# Tuning a minibinder against TsaE

The target is the tRNA threonylcarbamoyladenosine biosynthesis protein TsaE from Leptospirillum: MKCPPDFSTAECGRLLSRRLPPGALVLLEGPTGIGKTEFVRGFLRGLGFAGPVNSPTFVTLQVYEENAWRVFHGDMDRLAGRKEDPEFIETLVHEREISWSFIEWGDTLPLPVRNLFSIVLRVRIAWEGEEFRILTATLEKGEGQEWVGQWGSECRKSLPAD

The starting minibinder has 78 residues: MSLHFIFIQNESLNIFISDLDEEDGHVTVIIYDKNGEEIDKKEARTAEELKEILESYLENLPEEVKKVLEEIKKRLSQ

The two are predicted to dock like this:
């Protein structure tokens, strides 16, 4: 199914790219097909990335990069054997580049690894019952009261009519 | 760690619930129709007021919303 004309998951991701400080970890929660990869695609479009953006079905960690930035996108079910690998951890928290990390099902990411990030934002997208689609933004770590509220305000103004 | 906002959507309405305004002690609820037009905007100063506002637009509150109400209740109680 194409994205419905309600709130646009991809547009919320694009708008987040304007606000989310570099180095942040975004934990994406929700069932398969709910729009988690669309959220990441939107974020990448907001950074100017025009290439294909796919679900991480065949790789443990997808890396999108341009000269000035890097975005990681992973699924913890695909990363299970690598969660505590020191080289994998160093890849996620690299110090030399502007980066963001999007981890689906990130509750299984060890707390010591999550604690290496200065900002941890949880975005949950869910169907409840047969009638509700819900997006919840929770800042688990870091300071973001001004930018998270502004981001939410922008998302509500960008509700698609199509 | 705290909620910063929630978006609730069904086939008729989109509902935005803001974070608590620390200075004024209220949460803002904004109701949009399916085309994204704002049709209502209310403030709630207690979790009970927030629940009543949401129940005037929704026949049943989703479980995720009930969790948010409990968190907000803790933060709004004096």
């Amino acid at each position: 199914m194409k994205c419905p004309p309600d709130f646009s998951t991809a547009e919320c991701g694009r708008l987040l790219s304007r606000r989310l400080p570099p180095g942040a970890l975004v934990l994406l929660e929700g069932p398969t097909g709910i729009g988690k990869t669309e959220f990441v695609r939107g974020f990448l479009r907001g950074l100017g990335f025009a290439g294909p953006v796919n679900s991480p079905t065949f790789v443990t960690l997808q890396v999108y990069e341009e000269n000035a930035w890097r975005v990681f996108h992973g699924d913890m079910d695909r990363l299970a054997g690598r969660k505590e690998d020191p080289e994998f951890i160093e890849t996620l928290v690299h110090e030399r580049e502007i980066s963001w990390s999007f981890i689906e099902w990130g509750d299984t990411l060890p707390l010591p690894v999550r604690n290496l990030f200065s900002i941890v934002l949880r975005v949950r997208i869910a169907w409840e019952g047969e009638e509700f689609r819900i997006l919840t933004a929770t800042l688990e770590k870091g300071e973001g009261q001004e930018w998270v509220g502004q981001w939410g305000s922008e998302c509500r103004k960008s509700l698609p009519a199509d | 760690m705290s909620l910063h906002f929630i978006f609730i959507q069904n086939e008729s309405l989109n509902i935005f619930i803001s974070d608590l305004d620390e200075e004024d002690g209220h949460v803002t609820v904004i109701i949009y129709d399916k085309n994204g037009e704002e049709i209502d905007k209310k403030e709630a100063r207690t979790a009970e007021e927030l629940k009543e506002i949401l129940e005037s637009y929704l026949e049943n509150l989703p479980e995720e919303v009930k969790k948010v109400l409990e968190e907000i209740k803790k933060r709004l109680s004096q």

The site centres on a target strand running through Phe132, Ile134 and Ala137, with which the binder's first strand pairs. On one side, binder Phe5 and Phe7 reach toward the target helix carrying Trp151 and Arg156. On the other, the binder's second helix meets target Arg124 and Glu128.

All structures and binding effects here are computed, not measured. Each variant builds on the current lead, initially the starting design.

## Ile8Gly and Glu22Asp

Is this pair favourable for binding? It is predicted to be very unfavourable. Binder Ile8, in the first strand, rests against target Phe132 and Ile134, while loop residue Glu22 only grazes target Gln145. The variant has no reliable pose. Glycine may both remove packing and loosen the strand, though neither substitution is tested alone.

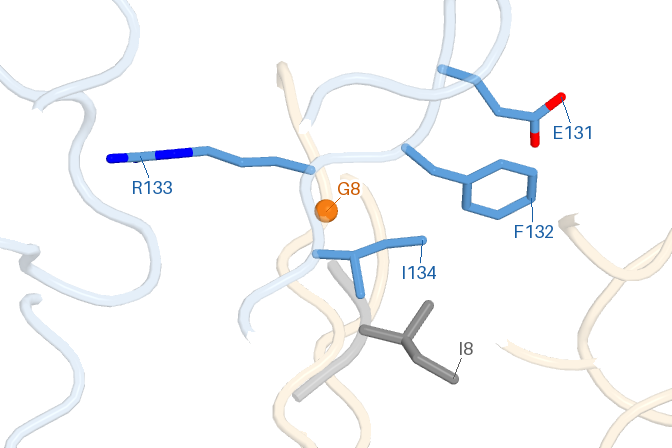
Ile8Gly overlaid on the earlier pose near target Phe132 and Ile134, with the old residue gray, the new orange and the target blue. These views use one predicted model apiece and draw its polar contacts as dashes; the text follows the consensus of the predictions, so the two can differ.

## Met1Ser, Leu3Gly and Leu20Gln

Is this variant a poorer binder? No, it is predicted to bind better and becomes the current lead. Among these loop residues, Ser1 gives up methionine's packing against target Glu140, Gly3 gains a backbone hydrogen bond with target Leu139, and Gln20 brushes the target helix. Binder His4 also shifts toward target Thr138. Glycine's flexibility may help, but the gain belongs to the trio.

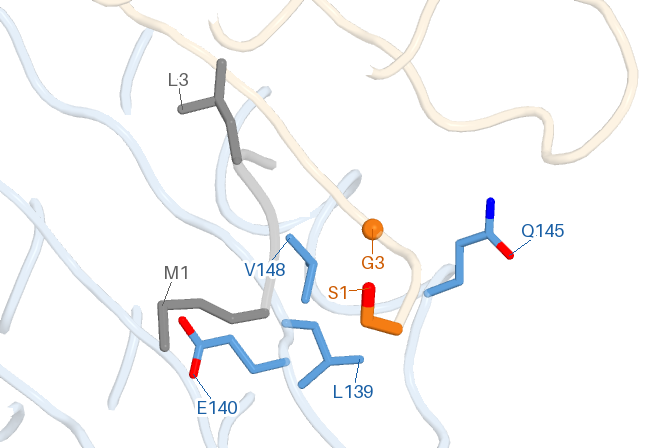
Leu3Gly and Met1Ser near target Leu139 and Glu140, with the old binder overlaid on the new pose.

## Phe5Met and Phe7Glu

What happens when both phenylalanines change? Predicted binding falls sharply, leaving no dependable pose. In the current lead, binder Phe5 nestles among target Leu135, Ala137, Val148 and Trp151, and binder Phe7 packs nearby. Losing both rings and adding a charge probably suits this largely nonpolar surface poorly.

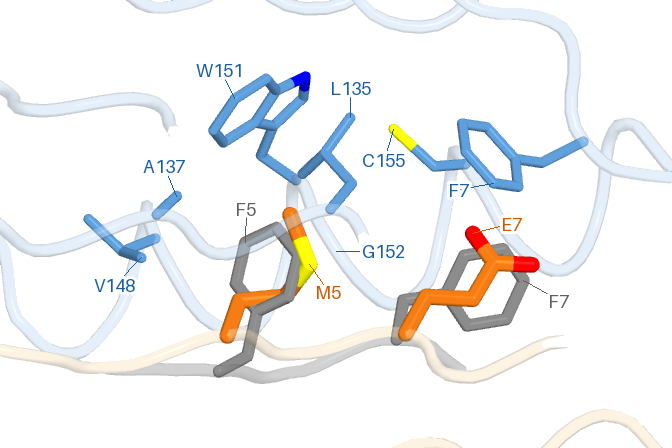
Phe5Met and Phe7Glu beside target Phe7, Leu135 and Trp151.

## Gly3Ala and Ile8Val

Does this variant outperform the current lead? No, predicted performance is on par. Binder Ala3 keeps the backbone bond to target Leu139, and Val8 contacts target Phe132 and Ile134. Valine plausibly serves because, like isoleucine, it is branched, nonpolar and comfortable in strands. Ties like this are not carried forward.

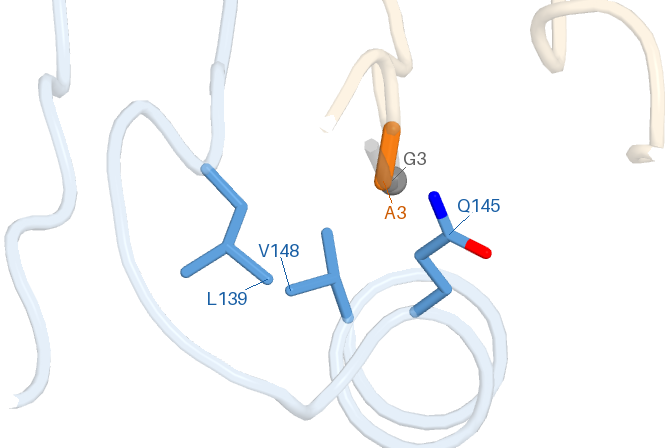
Gly3Ala near target Leu139, Gln145 and Val148.

## Ser2Asn and Glu71Asp

Are these substitutions favourable or unfavourable? Neither; they look neutral in the model. Binder Asn2 hydrogen-bonds to the backbone of target Leu139. The shorter Asp71 loses its salt bridge to target Arg124, but binder Glu64 forms one, perhaps compensating.

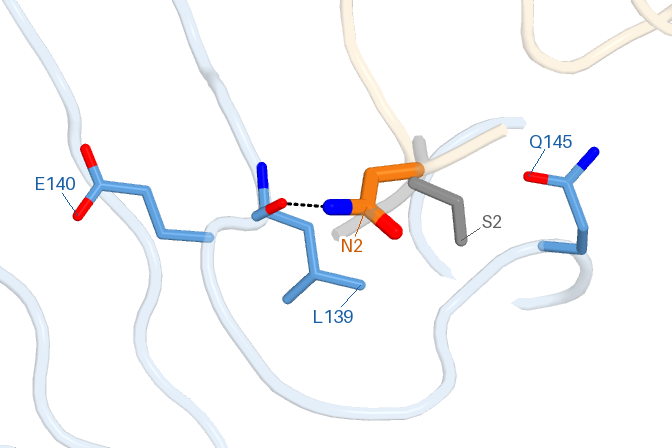
Ser2Asn beside target Leu139 and Glu140.

## Glu63Met

Does Glu63Met make a poorer binder? No, an equivalent one is predicted. This second-helix position bonds to target Glu128 through its backbone, which methionine can do equally well.

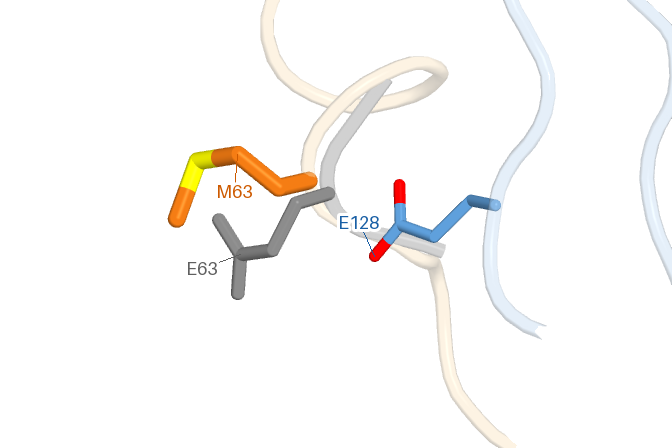
Glu63Met beside target Glu128.

## Phe5Tyr, Leu58Tyr and Glu64Ile

What do these three do to binding? Modelled binding drops steeply, and no trustworthy pose emerges. Beforehand, binder Phe5 sits against the target helix, Leu58 against target Phe132, and Glu64 against target Ala126 and Ile134. Burying a hydroxyl at position 5 may be costly, but any of the three could contribute.

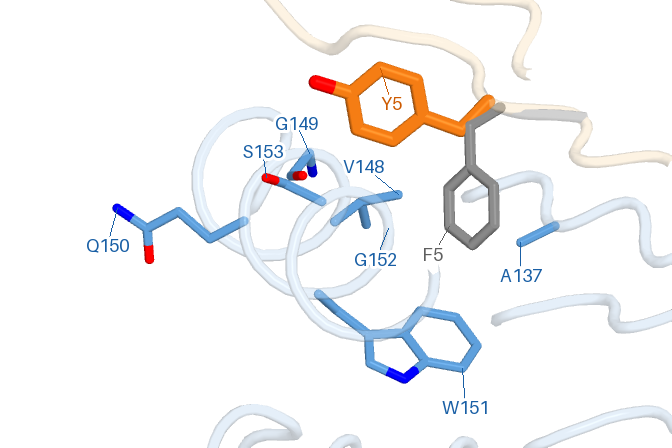
Phe5Tyr overlaid on the earlier pose near target Val148, Trp151 and Gly152.

## Glu11Ala

Is it fair to say Glu11Ala beats the current lead? No, the two are predicted to be level. This binder loop position only skims target Glu131 with either side chain, so the charge seems dispensable.

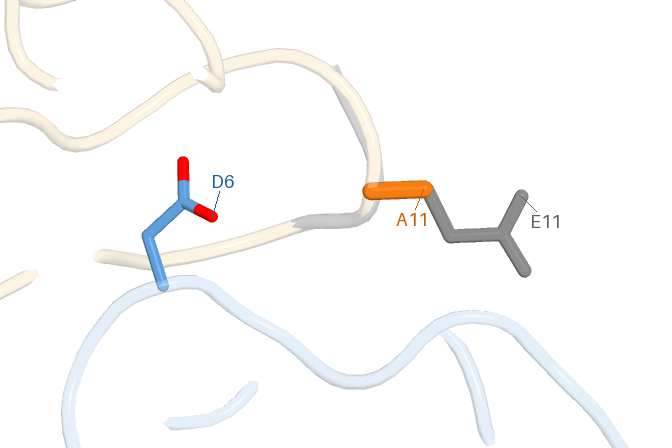
Glu11Ala shown with target Asp6.

## Asn14His and Asp21Glu

Does this pair help or hurt? Neither, by prediction. Binder position 14, on the second strand, loses its contact with target Leu159, while loop residue Glu21 just reaches target Gln145. Both contacts appear peripheral.

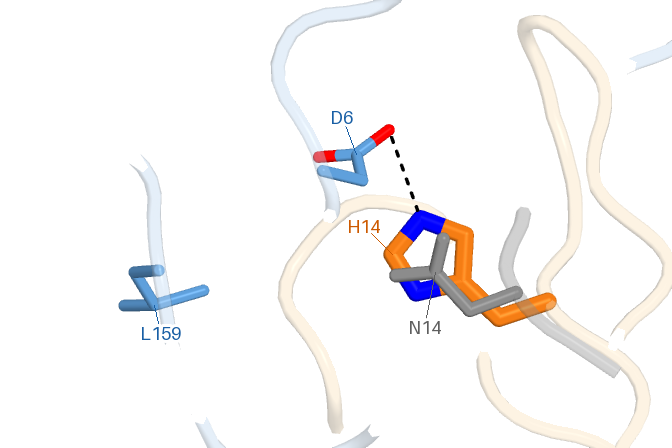
Asn14His near target Asp6 and Leu159.

## Phe5Tyr and Glu63Val

Is this variant a poorer binder? Yes, it is predicted to be far poorer, with no credible pose. Binder position 63 bonds through its backbone and tolerates methionine, so suspicion falls on Tyr5, whose hydroxyl may crowd the pocket by target Val148 and Gly152. Still, valine is a weak helix former and could share the blame.

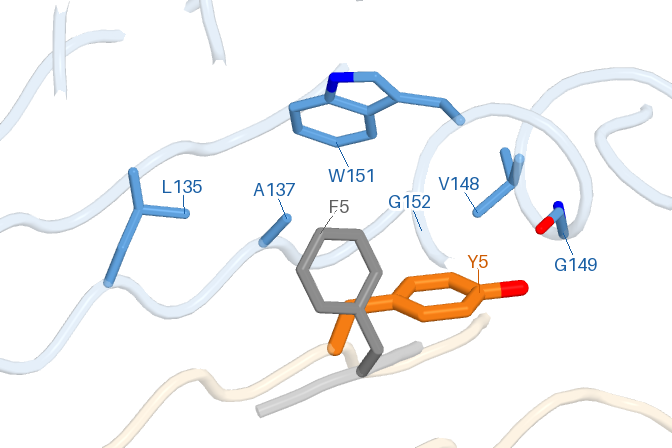
Phe5Tyr among target Leu135, Ala137, Val148 and Trp151.

## Ile6Ser

What happens if serine replaces this first-strand isoleucine? Predicted binding increases greatly, making this the current lead. Binder Ile6 leans on target Thr136, which Ser6 hardly touches. Elsewhere, binder His4 bonds to the backbone of target Ala137, Phe16 meets target Ser153, and Glu64 bridges to target Arg124. Removing bulk may let the whole interface settle.

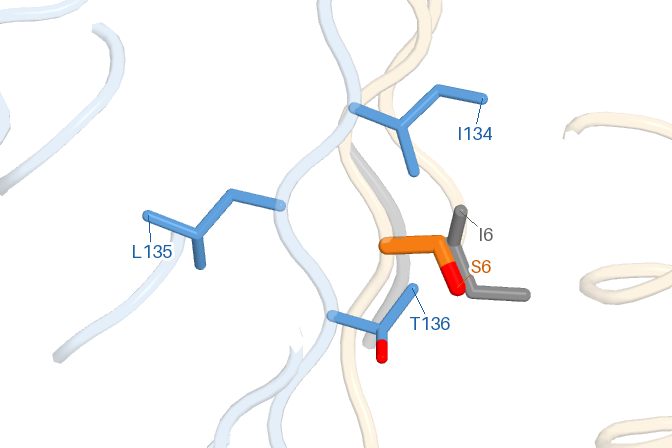
Ile6Ser beside target Ile134, Leu135 and Thr136.

## Asn14Arg

Does Asn14Arg outperform the current lead? No, computed binding is comparable. Binder Arg14 only grazes target Arg156, Ser158 and Leu159, so its added length and positive charge bring no firm interaction.

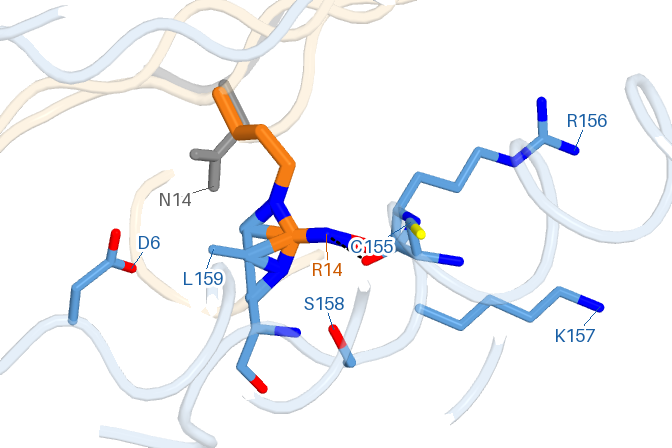
Asn14Arg near target Arg156, Ser158 and Leu159.

## Ser6Phe

Is Ser6Phe favourable or unfavourable? Strongly unfavourable, the model predicts. The ring packs against target Thr136, but binder His4 loses its bond to target Ala137, and Glu71 its salt bridge to target Arg124. Taken with isoleucine, this suggests that nonpolar bulk here buys local contact at the expense of the wider fit.

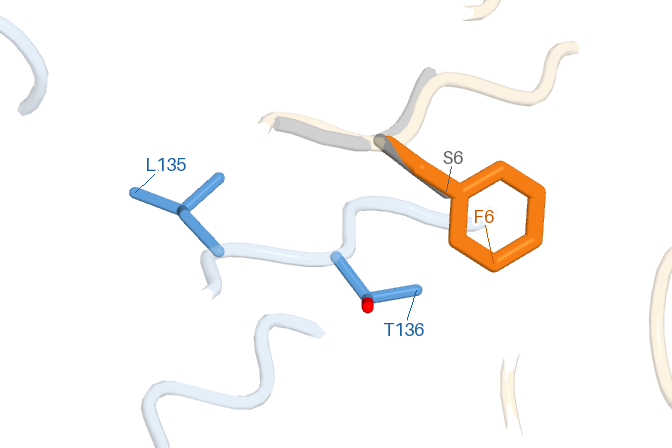
Ser6Phe beside target Leu135 and Thr136.

## Phe7Tyr and Tyr32Phe

Do these aromatic swaps weaken the binder? No, it is predicted to be equivalent. Binder Tyr7 retains the backbone bond to target Leu135, and both it and third-strand Phe32 lie against target Arg156. Position 7 apparently has room for a hydroxyl.

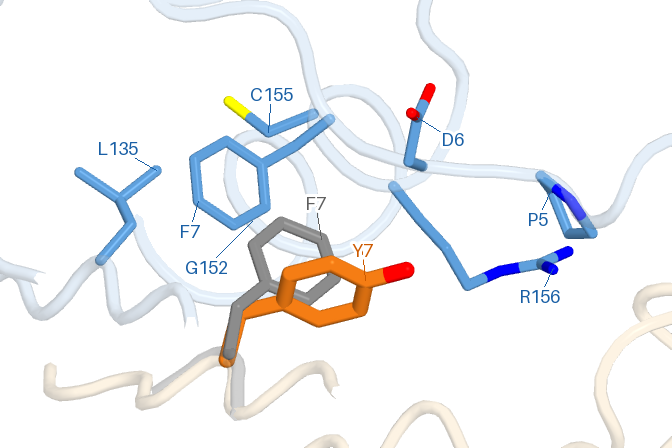
Phe7Tyr near target Phe7, Leu135 and Arg156.

## His4Pro

What does proline do here? Expected binding decreases sharply. Binder His4's hydrogen bonds to target Ala137 and Thr138 vanish, as does the neighbouring bond from Gly3 to target Leu139. Proline has no backbone NH and fits strands poorly, so it probably frays the pairing, despite new contacts elsewhere.

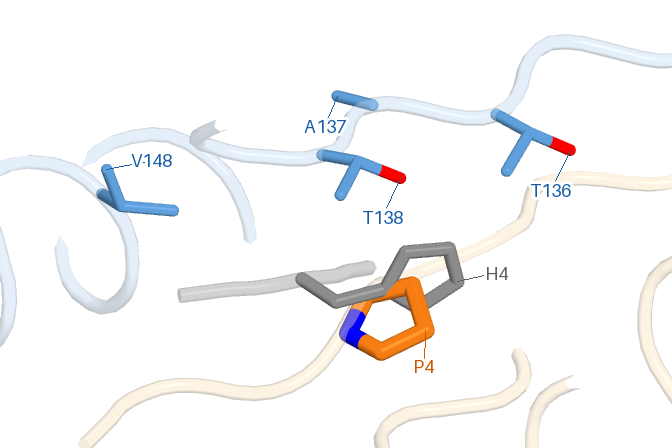
His4Pro beside target Thr136, Ala137 and Thr138.

## Gln9Lys and Asn10Asp

Does this variant surpass the current lead? No, it is predicted to underperform badly. At the end of the binder's first strand, Lys9 loses glutamine's packing and hydrogen bond with target Asp6, while Asp10 stays against target Phe132. The new charges may be poorly accommodated, but the contacts hardly explain so large a drop.

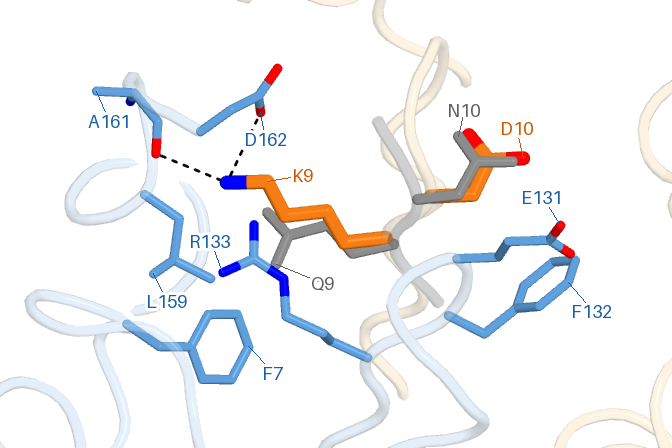
Gln9Lys and Asn10Asp near target Phe7, Phe132 and Arg133.

## Gly3Ala, Ile8Arg and Arg75Lys

Is this combination favourable? It is modelled as highly unfavourable, with no convincing pose. Binder Ala3 is tolerated in an earlier variant, and helical Arg75 scarcely reaches the target. That points, without proof, to Arg8, a long, charged side chain beside nonpolar target Phe132 and Ile134.

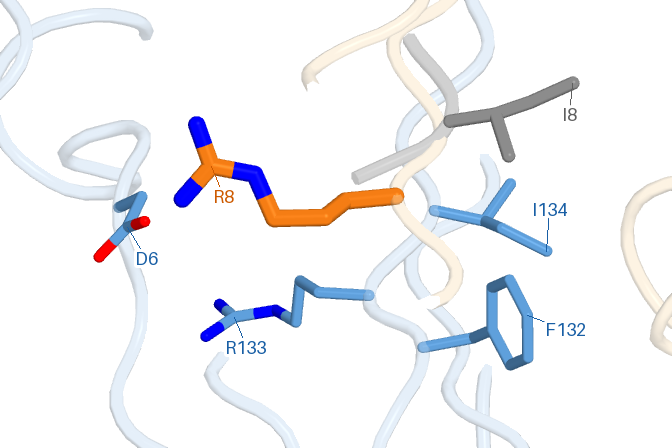
Ile8Arg overlaid on the earlier pose near target Phe132, Arg133 and Ile134.

## Phe7Ile and Asn14Glu

Is this a poorer binder? No, it is predicted to be better and becomes the current lead. Binder Ile7 keeps the ring's contacts and adds target Phe7. Glu14 packs against target Leu159 and forms a salt bridge with target Arg156, which asparagine, histidine and arginine cannot offer. Either substitution, or both, may supply the gain.

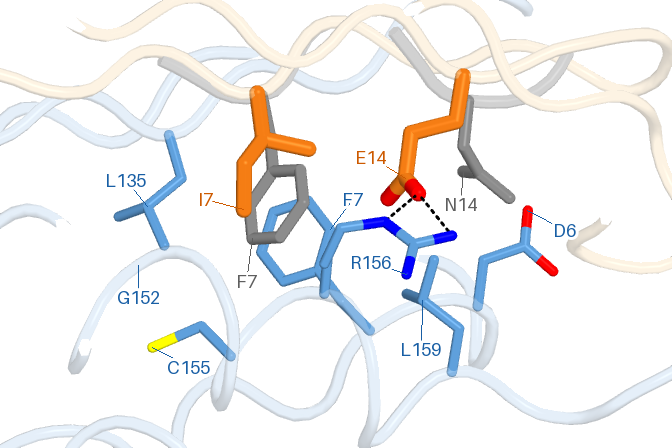
Phe7Ile and Asn14Glu near target Phe7, Leu135, Arg156 and Leu159.

## Gln9Arg and Glu71Asp

What happens with this pair? Predicted binding stays put. Binder Arg9 hydrogen-bonds to the backbones of target Asp6 and Arg156, so positive charge can fit here. Asp71 keeps the salt bridge to target Arg124 but loses a bond to target Thr136; gains and losses may cancel.

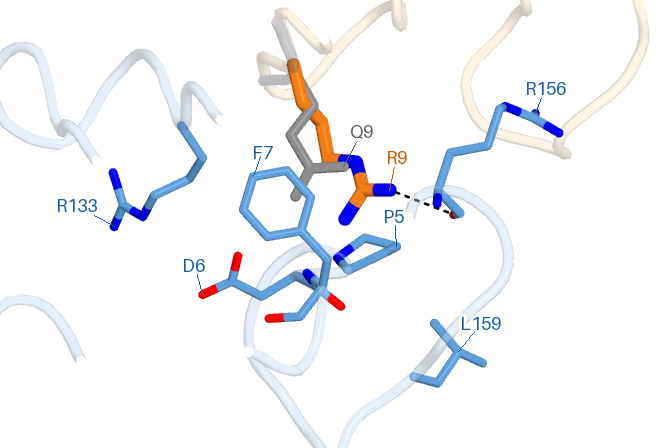
Gln9Arg near target Asp6, Phe7 and Arg156.

## The resulting design and what TsaE wants

The best design carries Met1Ser, Leu3Gly, Ile6Ser, Phe7Ile, Asn14Glu and Leu20Gln. Its modelled interface is confident, and it is predicted to bind far better than the start.

Its sequence is: SSGHFSIIQNESLEIFISDQDEEDGHVTVIIYDKNGEEIDKKEARTAEELKEILESYLENLPEEVKKVLEEIKKRLSQ

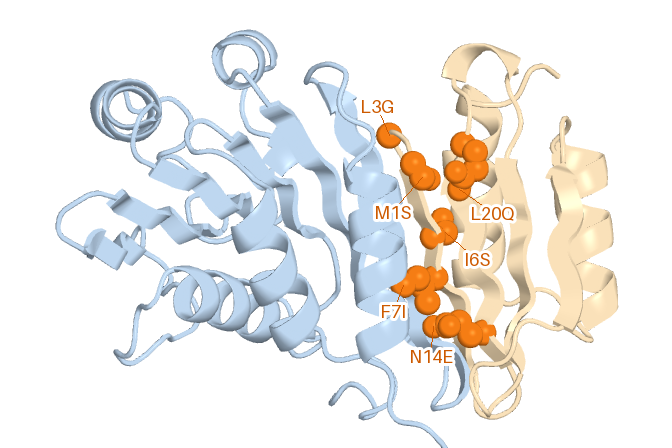
The final complex, with the target pale blue, the binder pale orange and side chains that differ from the start as orange spheres.

The predictions favour a binder whose backbone pairs with target Arg133, Leu135, Ala137 and Leu139. Along that binder strand, they favour hydrogen-bonding histidine at position 4, phenylalanine at 5, small serine at 6, isoleucine or an aromatic ring at 7, a branched nonpolar residue at 8, and glutamine or arginine at 9. Around it, acidic binder residues complement the target's arginines: position 14 meets Arg156, while 64 and 71 meet Arg124.

They disfavour proline at binder position 4 and nonpolar bulk at 6. Less certainly, since these appear only in combinations, they argue against tyrosine or methionine at 5, glutamate at 7, glycine or arginine at 8, and Lys9 together with Asp10.